The target is a flavin reductase like domain-containing protein from Mycobacteriaceae, and its sequence, possibly one domain of the whole, is: MTAASSEAEVLDMIPIAAAVITSGTAAEPAGFTGSVWGEPRNPGWLAVPVSAESSTLPIAEATGRVGVNVLGAHGRPLVAAFTKRVERSAQRFCGVEWTFRDGVPVLNDGIAWFACALDAVVPFGTYRMMMCRIEHSEIRSRHSPLVWVNGRGVPAGEPTTEALR
The binder is a 63-residue minibinder, and its starting sequence is: MVEAYKEGDFTVAKLKNKSGKILYFVFRKMKDADGNPLENPSHILMFAVKTEEEVKEVVEKYQ

Every structure and every binding outcome described here was generated by a prediction model, and nothing was measured in a laboratory.

The binder met the target mainly through its four strands. At the middle of the modelled interface, the binder's Leu15, Phe25 and Phe27 lay against a greasy strand surface on the target that included Trp45, Ala47, Phe124, Met129 and Met131. Nearby, the binder's Lys21 and Leu23 reached the target's Asn42–Pro43 loop, with a hydrogen bond from the Lys21 side chain to the backbone of Pro43. At one edge, the binder's Val2 and Ala4 touched the target's Asp119, Ala120 and Val122. At another, the binder's long loop, including Glu39, Pro41 and His43, ran past the target's Leu11, Pro49 and Tyr127. Edits were tried one trial at a time on the best design so far, called the reference here.

Trial 1 was Phe25→Leu/Lys50→Glu. This variant of the binder was predicted to be a far weaker binder than the reference, which stayed as it was. In the reference, Phe25 on strand 3 lay against the target's Trp45, Ala47 and Met131, while Lys50, in a loop, rested on Asn42. The model could not settle the variant on the target with confidence, so there were no new contacts to compare. Leucine is smaller than phenylalanine and has no aromatic ring, which may have cost contact with Trp45, but the trial could not separate the two edits.

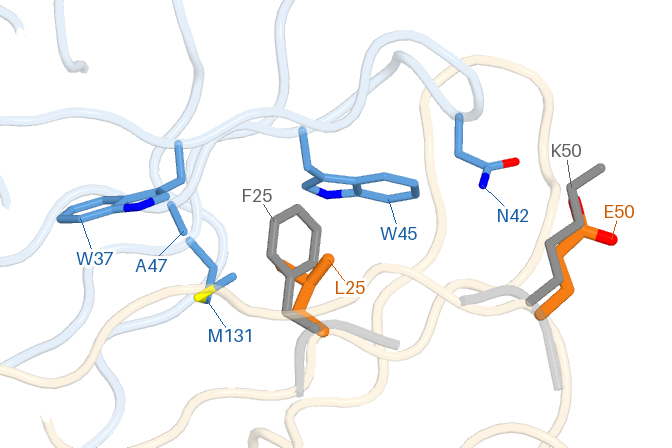
Phe25→Leu/Lys50→Glu laid onto the earlier design's pose, with the old side chains gray, the new ones orange, and the target's Trp37, Asn42, Trp45, Ala47 and Met131 blue. These views use one predicted model apiece and draw its polar contacts as dashes; the text goes by what most predictions agree on, which may be fewer bonds.

Trial 2 was Ala13→Leu/Lys16→Leu. Placed in the reference, the pair was predicted to shift binding strongly in the unfavorable direction, and it was not kept. Both residues sit on strand 2. Ala13 touched the target's Met131, and Lys16 made only faint contact with Trp45. Again the model gave no dependable placement. The bulkier leucine at 13 may have been too large for the space beside Met131, though the loss could equally have come from position 16.

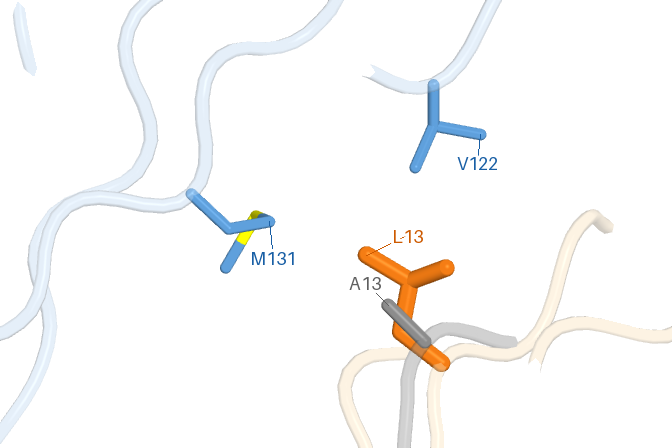
Ala13→Leu beside the target's Val122 and Met131.

Trial 3 was Phe27→Glu/Ala48→Lys. Versus the reference, it was predicted to bind far worse, so the reference was unchanged. Phe27, on strand 3, lay against the target's Phe124 and Met129, and Ala48, on strand 4, sat against Glu39. No reliable pose came back for the variant. A likely reason is that glutamate brought a negative charge to a greasy patch. Lysine at 48 would have faced an acidic residue, a reasonable match on charge alone, but its own effect stayed hidden.

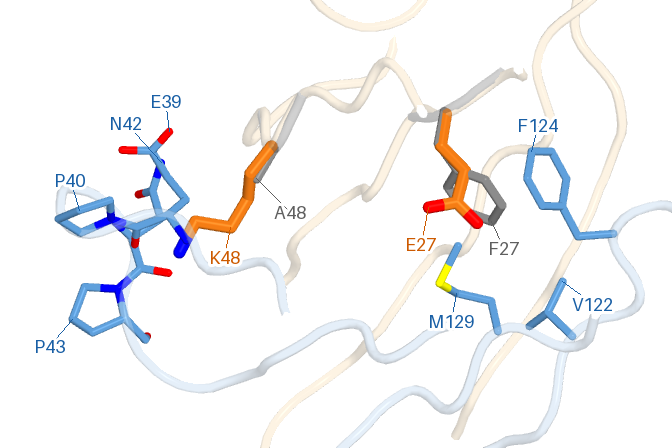
Phe27→Glu/Ala48→Lys laid onto the earlier design's pose, near the target's Glu39, Pro40, Asn42, Pro43, Val122, Phe124 and Met129.

Trial 4 was Leu15→Tyr/Phe27→Leu. As a variant of the reference, it was predicted to be a far weaker binder of the target and was set aside. Leu15, on strand 2, had covered the target's Trp45 and Met131, and Phe27 had covered Phe124 and Met129. The variant could not be placed with confidence either. The edits changed size and aromaticity at two neighboring parts of the greasy surface, and this trial alone could not say which mattered.

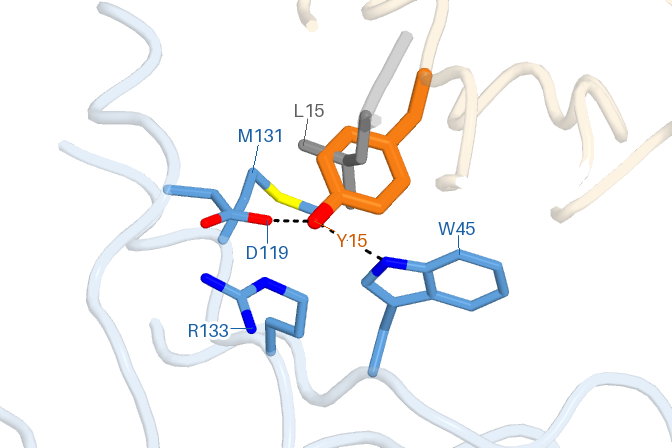
Leu15→Tyr near the target's Trp45, Asp119, Met131 and Arg133.

Trial 5 was Phe27→Leu on its own. By the model's prediction it probably impairs binding, and by a large margin, so the reference stood. With no other edit present, the loss belonged to this position: swapping the ring that faced the target's Phe124 and Met129 for a smaller side chain was enough to leave the model without a trustworthy pose. The lost aromatic surface is the likeliest reason. The result also meant that Phe27→Leu could account for the previous trial by itself, leaving Leu15→Tyr unjudged.

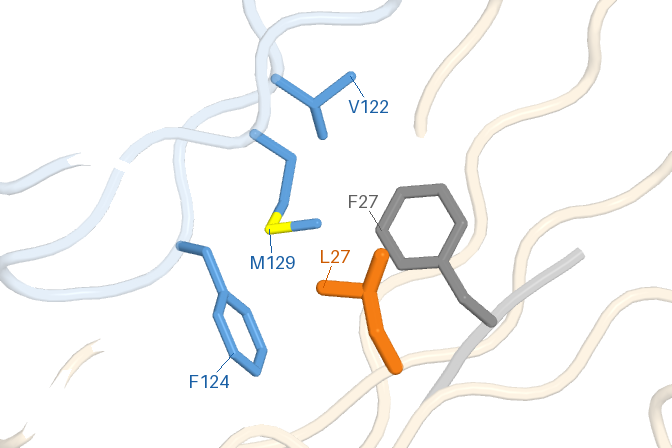
Phe27→Leu beside the target's Val122, Phe124 and Met129.

Trial 6 was Lys29→Phe/Asn40→Ser. This variant was predicted to be a far stronger binder than the reference, and it became the new reference. Lys29, at the outer part of strand 3, had rested on the target's Phe124. Phe29 covered both Phe124 and Tyr127, plausibly because an aromatic ring suits two aromatic neighbors better than a charged chain does. Position 40, in the loop, made only slight contact with Tyr127 before and after. Glu39 nearby exchanged a backbone hydrogen bond to Tyr127 for side-chain hydrogen bonds to Thr126, and His43 lost its contact with Leu11. The two edits were never separated here, so the gain belongs to the pair.

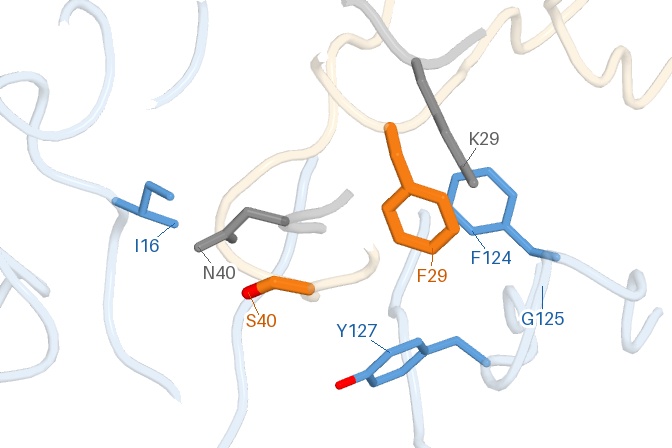
Lys29→Phe/Asn40→Ser near the target's Ile16, Phe124, Gly125 and Tyr127.

Trial 7 was Asn17→His/Pro41→Glu. Placed in the reference, it was predicted to leave binding about where it was, and it was not carried forward. His17, on strand 2, kept the contact with the target's Trp45 that Asn17 had made. Glu41, in the loop, still touched Pro49 and Tyr127 and added a hydrogen bond from its backbone to Tyr127. The largely preserved contacts fit the flat result, and the extra hydrogen bond brought no visible predicted benefit.

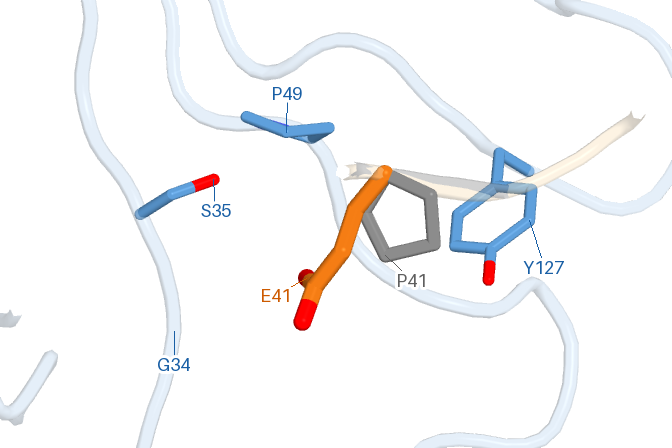
Pro41→Glu near the target's Gly34, Ser35, Pro49 and Tyr127.

Trial 8 was Glu39→Ile/His43→Leu. Versus the reference, it was predicted to bind worse, and the reference was retained. Both positions lie in the long loop. Glu39 had hydrogen-bonded through its side chain to Thr126, including its backbone, and Ile39 could only rest against Tyr127. His43 had touched Ala8 and hydrogen-bonded to Asp12, whereas Leu43 moved to Leu11. The binder's Arg28 and Lys31 also lost their polar links to the target's Glu7. Trading polar side chains for greasy ones probably gave up hydrogen bonds without enough in return, though the share of each edit is unknown.

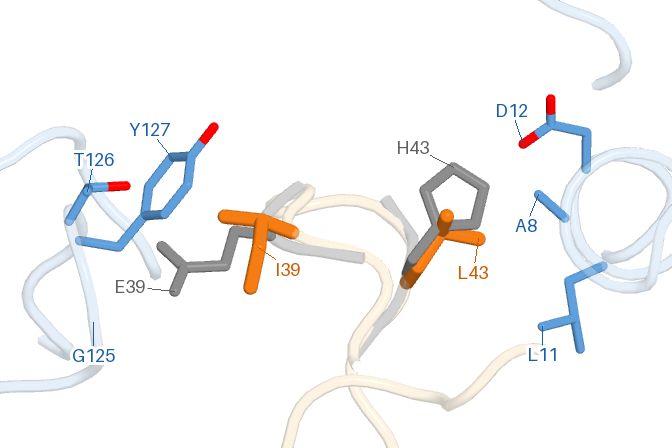
Glu39→Ile/His43→Leu near the target's Ala8, Leu11, Asp12, Gly125, Thr126 and Tyr127.

Trial 9 was Leu23→Gln. As a variant of the reference, it was predicted to be a stronger binder of the target, and it became the new reference. Leu23, on strand 3, had lain against the target's Asn42 and Trp45. Gln23 kept both, reached Glu39 as well, and formed a side-chain hydrogen bond to the backbone of Asn42. The binder's Lys21 and Ile22 also gained contacts with Asn42. A polar side chain that can hydrogen-bond probably suits this loop better than leucine, which cannot.

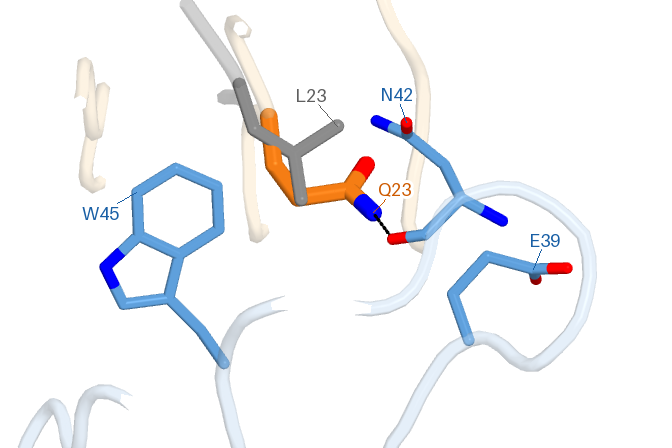
Leu23→Gln beside the target's Glu39, Asn42 and Trp45.

Trial 10 was Val2→Ile. By prediction it probably impairs binding, and the edit was dropped. Val2, on strand 1, had touched the target's Asp119 and Ala120. Ile2, only slightly larger, held no lasting contact with the target, while the binder's Met1 took up a contact with Ala120. Ile22 also lost its backbone hydrogen bond to Asn42. The added bulk may have fitted poorly at this edge.

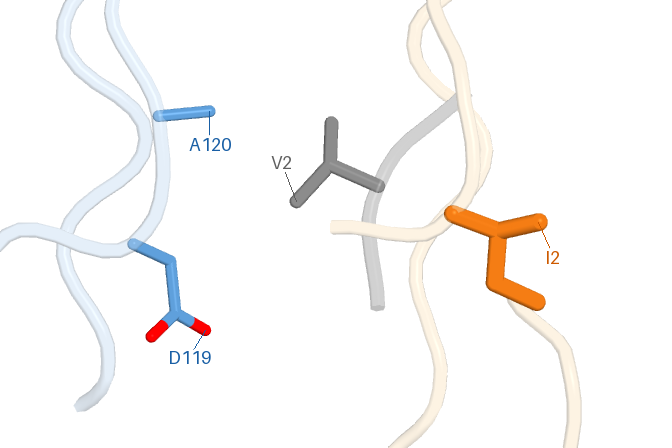
Val2→Ile near the target's Asp119 and Ala120.

Trial 11 was Ile44→Leu. This variant was predicted to be no different from the reference in binding, to within a small margin, and the reference kept its isoleucine. Ile44, on strand 4, had touched the target's Trp37, Pro49 and Phe124. Leu44 held on to Trp37 and Phe124 and exchanged Pro49 for Met129. The two side chains are alike in size and greasiness, which fits the even result.

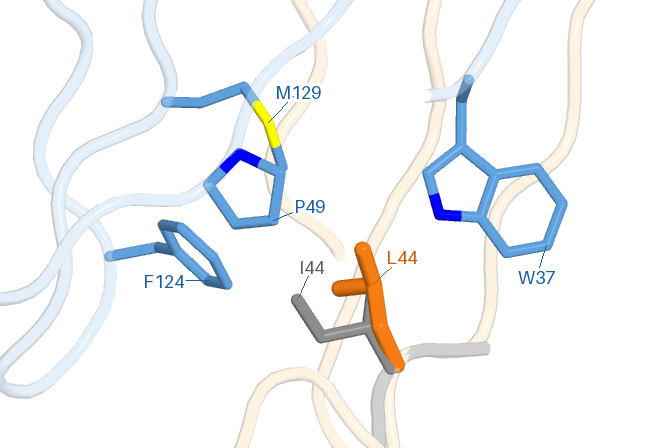
Ile44→Leu near the target's Trp37, Pro49, Phe124 and Met129.

Trial 12 was Phe25→Ile. Placed in the reference, it was predicted to shift binding unfavorably, so Phe25 stayed. The phenylalanine had spanned the target's Trp45, Ala47 and Met131, and Ile25 reached only Trp45. Elsewhere, Asn17 lost its contact with Trp45, and Lys21 lost both its contact with Asn42 and its hydrogen bond to Pro43. Two small gains, at Pro41 and Met46, did not make up for this in the prediction. The smaller, non-aromatic side chain probably covered too little of the surface.

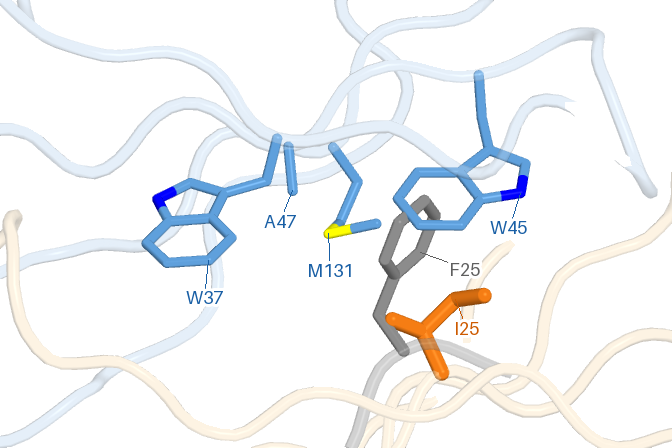
Phe25→Ile near the target's Trp37, Trp45, Ala47 and Met131.

Trial 13 was Phe25→Tyr/Pro41→Gln. Versus the reference, it was predicted to bind far worse, and neither edit was kept. Tyrosine keeps the ring of phenylalanine but adds a polar hydroxyl, which may be unwelcome against Trp45, Ala47 and Met131. Pro41, in the loop, had rested on Pro49 and Tyr127. The model offered no firm pose for the variant, so the blame cannot be divided.

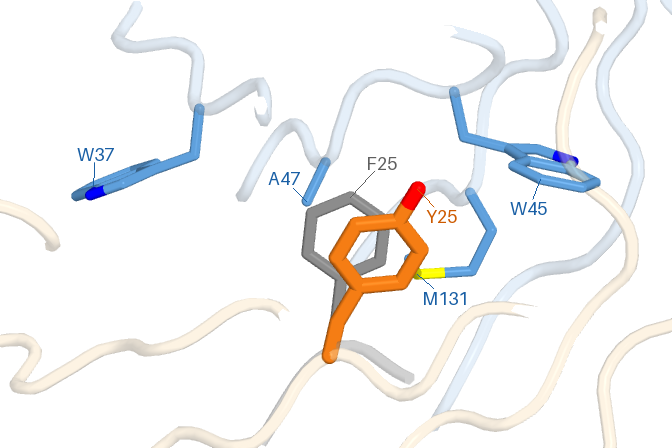
Phe25→Tyr laid onto the earlier design's pose, near the target's Trp37, Trp45, Ala47 and Met131.

Trial 14 was Lys16→Gln/Ala48→Ile. As a variant of the reference, it was predicted to be a stronger binder of the target, and both edits were carried forward. Position 16 had only a slight contact with Trp45 before and after. On strand 4, Ala48 had touched Glu39, and Ile48 touched Gly38 too. Lys21 gained a hydrogen bond to Asn42, while Ile22, Gln23 and Lys50 each lost a contact with that residue. The larger greasy side chain at 48 may have helped by covering more of the target, but the edits were not tested apart.

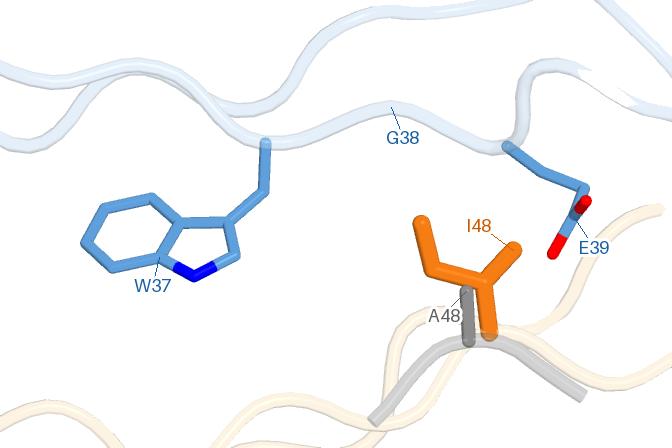
Ala48→Ile near the target's Trp37, Gly38 and Glu39.

Trial 15 was Ala33→Lys. By prediction it probably makes little or no difference to binding, and the reference was left alone. The binder's Ala33, in a loop, had only grazed the target's Ala4, and Lys33 made no lasting contact at all. A position with so little contact to lose would be expected to matter little.

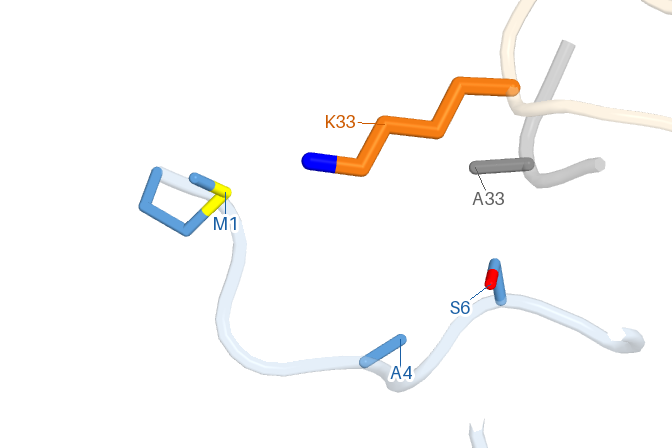
Ala33→Lys near the target's Met1, Ala4 and Ser6.

Trial 16 was Phe27→Val/Lys50→Ser. This variant was predicted to be a weaker binder than the reference, which was kept. Val27 still touched the target's Phe124 but lost Met129, and Pro41 lost Pro49. Position 50 had only a marginal contact with Asn42, before and after. The smaller side chain at 27 is the likelier cause, in line with the earlier leucine result, although Lys50→Ser was not tested alone.

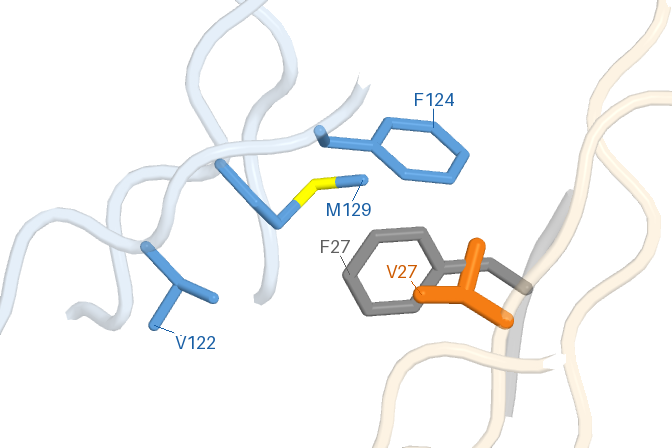
Phe27→Val near the target's Val122, Phe124 and Met129.

Trial 17 was Met46→Val/Lys50→Thr. Placed in the reference, it was predicted to leave binding roughly where it was, and it was not adopted. Val46, on strand 4, kept Met46's contact with the target's Trp37, and Thr50 stayed only lightly in touch with Asn42. Ile44 picked up Met129. Both valine and methionine are greasy, which fits the unchanged contact and the level outcome.

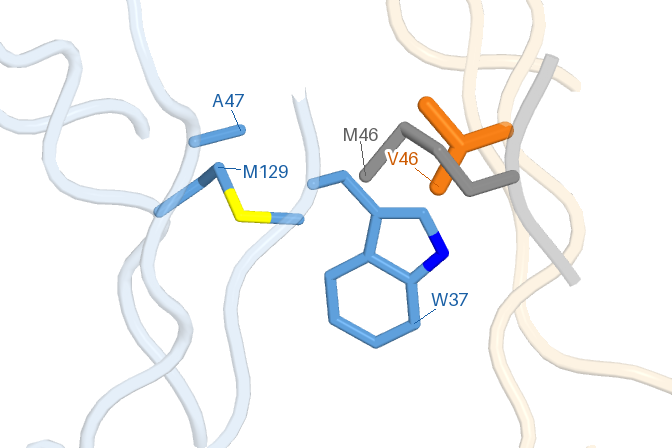
Met46→Val near the target's Trp37, Ala47 and Met129.

Trial 18 was His43→Ser. Versus the reference, it was predicted to bind better, and it became the new reference. His43, in the loop, had hydrogen-bonded to the target's Asp12. Ser43 gave that up and made only a light contact with Leu11, while Glu39 gained contact with Gly125. These contacts do not clearly explain the improvement, since a hydrogen bond was lost at the edited position itself.

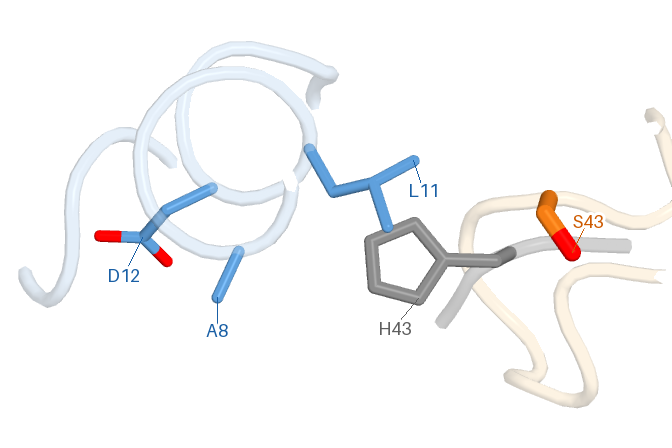
His43→Ser near the target's Ala8, Leu11 and Asp12.

The best design overall was the one from trial 18, predicted to bind far better than the start. It carries Lys16→Gln, Leu23→Gln, Lys29→Phe, Asn40→Ser, His43→Ser and Ala48→Ile, and its sequence is: MVEAYKEGDFTVAKLQNKSGKIQYFVFRFMKDADGNPLESPSSILMFIVKTEEEVKEVVEKYQ

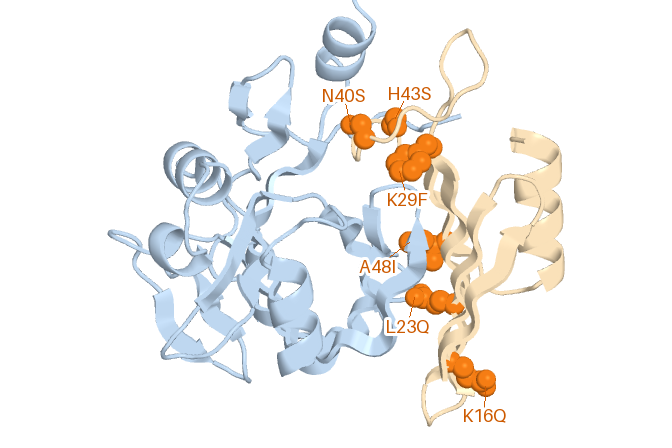
The whole final complex, with the target pale blue, the binder pale orange, and the side chains that differ from the start shown as orange spheres.

What the predictions favor against this target is, first, an aromatic core on strand 3. Position 27 wants phenylalanine against the target's Phe124 and Met129: leucine alone was far worse, and the valine and glutamate variants also lost, though each had a companion edit. Position 25 likewise wants phenylalanine against Trp45, Ala47 and Met131. Isoleucine alone was worse, and leucine and tyrosine fell far behind in paired trials. Phenylalanine at 29, facing Phe124 and Tyr127, came with a large predicted gain, shared with Asn40→Ser.

Around that core, the target's loops favor polar partners. Glutamine at 23 suits Asn42, and this is the clearest single gain with a matching contact. Glutamate at 39 suits Thr126, and replacing it with isoleucine, alongside His43→Leu, was worse. Lys21, never edited, bonds to Asn42 and Pro43 in the final model. Serine at 43 is favored over histidine for reasons the contacts leave open.

At the edges, valine at 2 is preferred to isoleucine, and isoleucine at 48 looks useful beside Gly38 and Glu39, with the credit shared with Lys16→Gln. Positions 44 and 46 seem to need only a greasy side chain, and 33 tolerated lysine. The main things to avoid are shrinking the phenylalanines at 25 and 27 or putting a charge at 27. More tentatively, leucines at 13 and 16 are best avoided together, since that pair was far worse and was never split.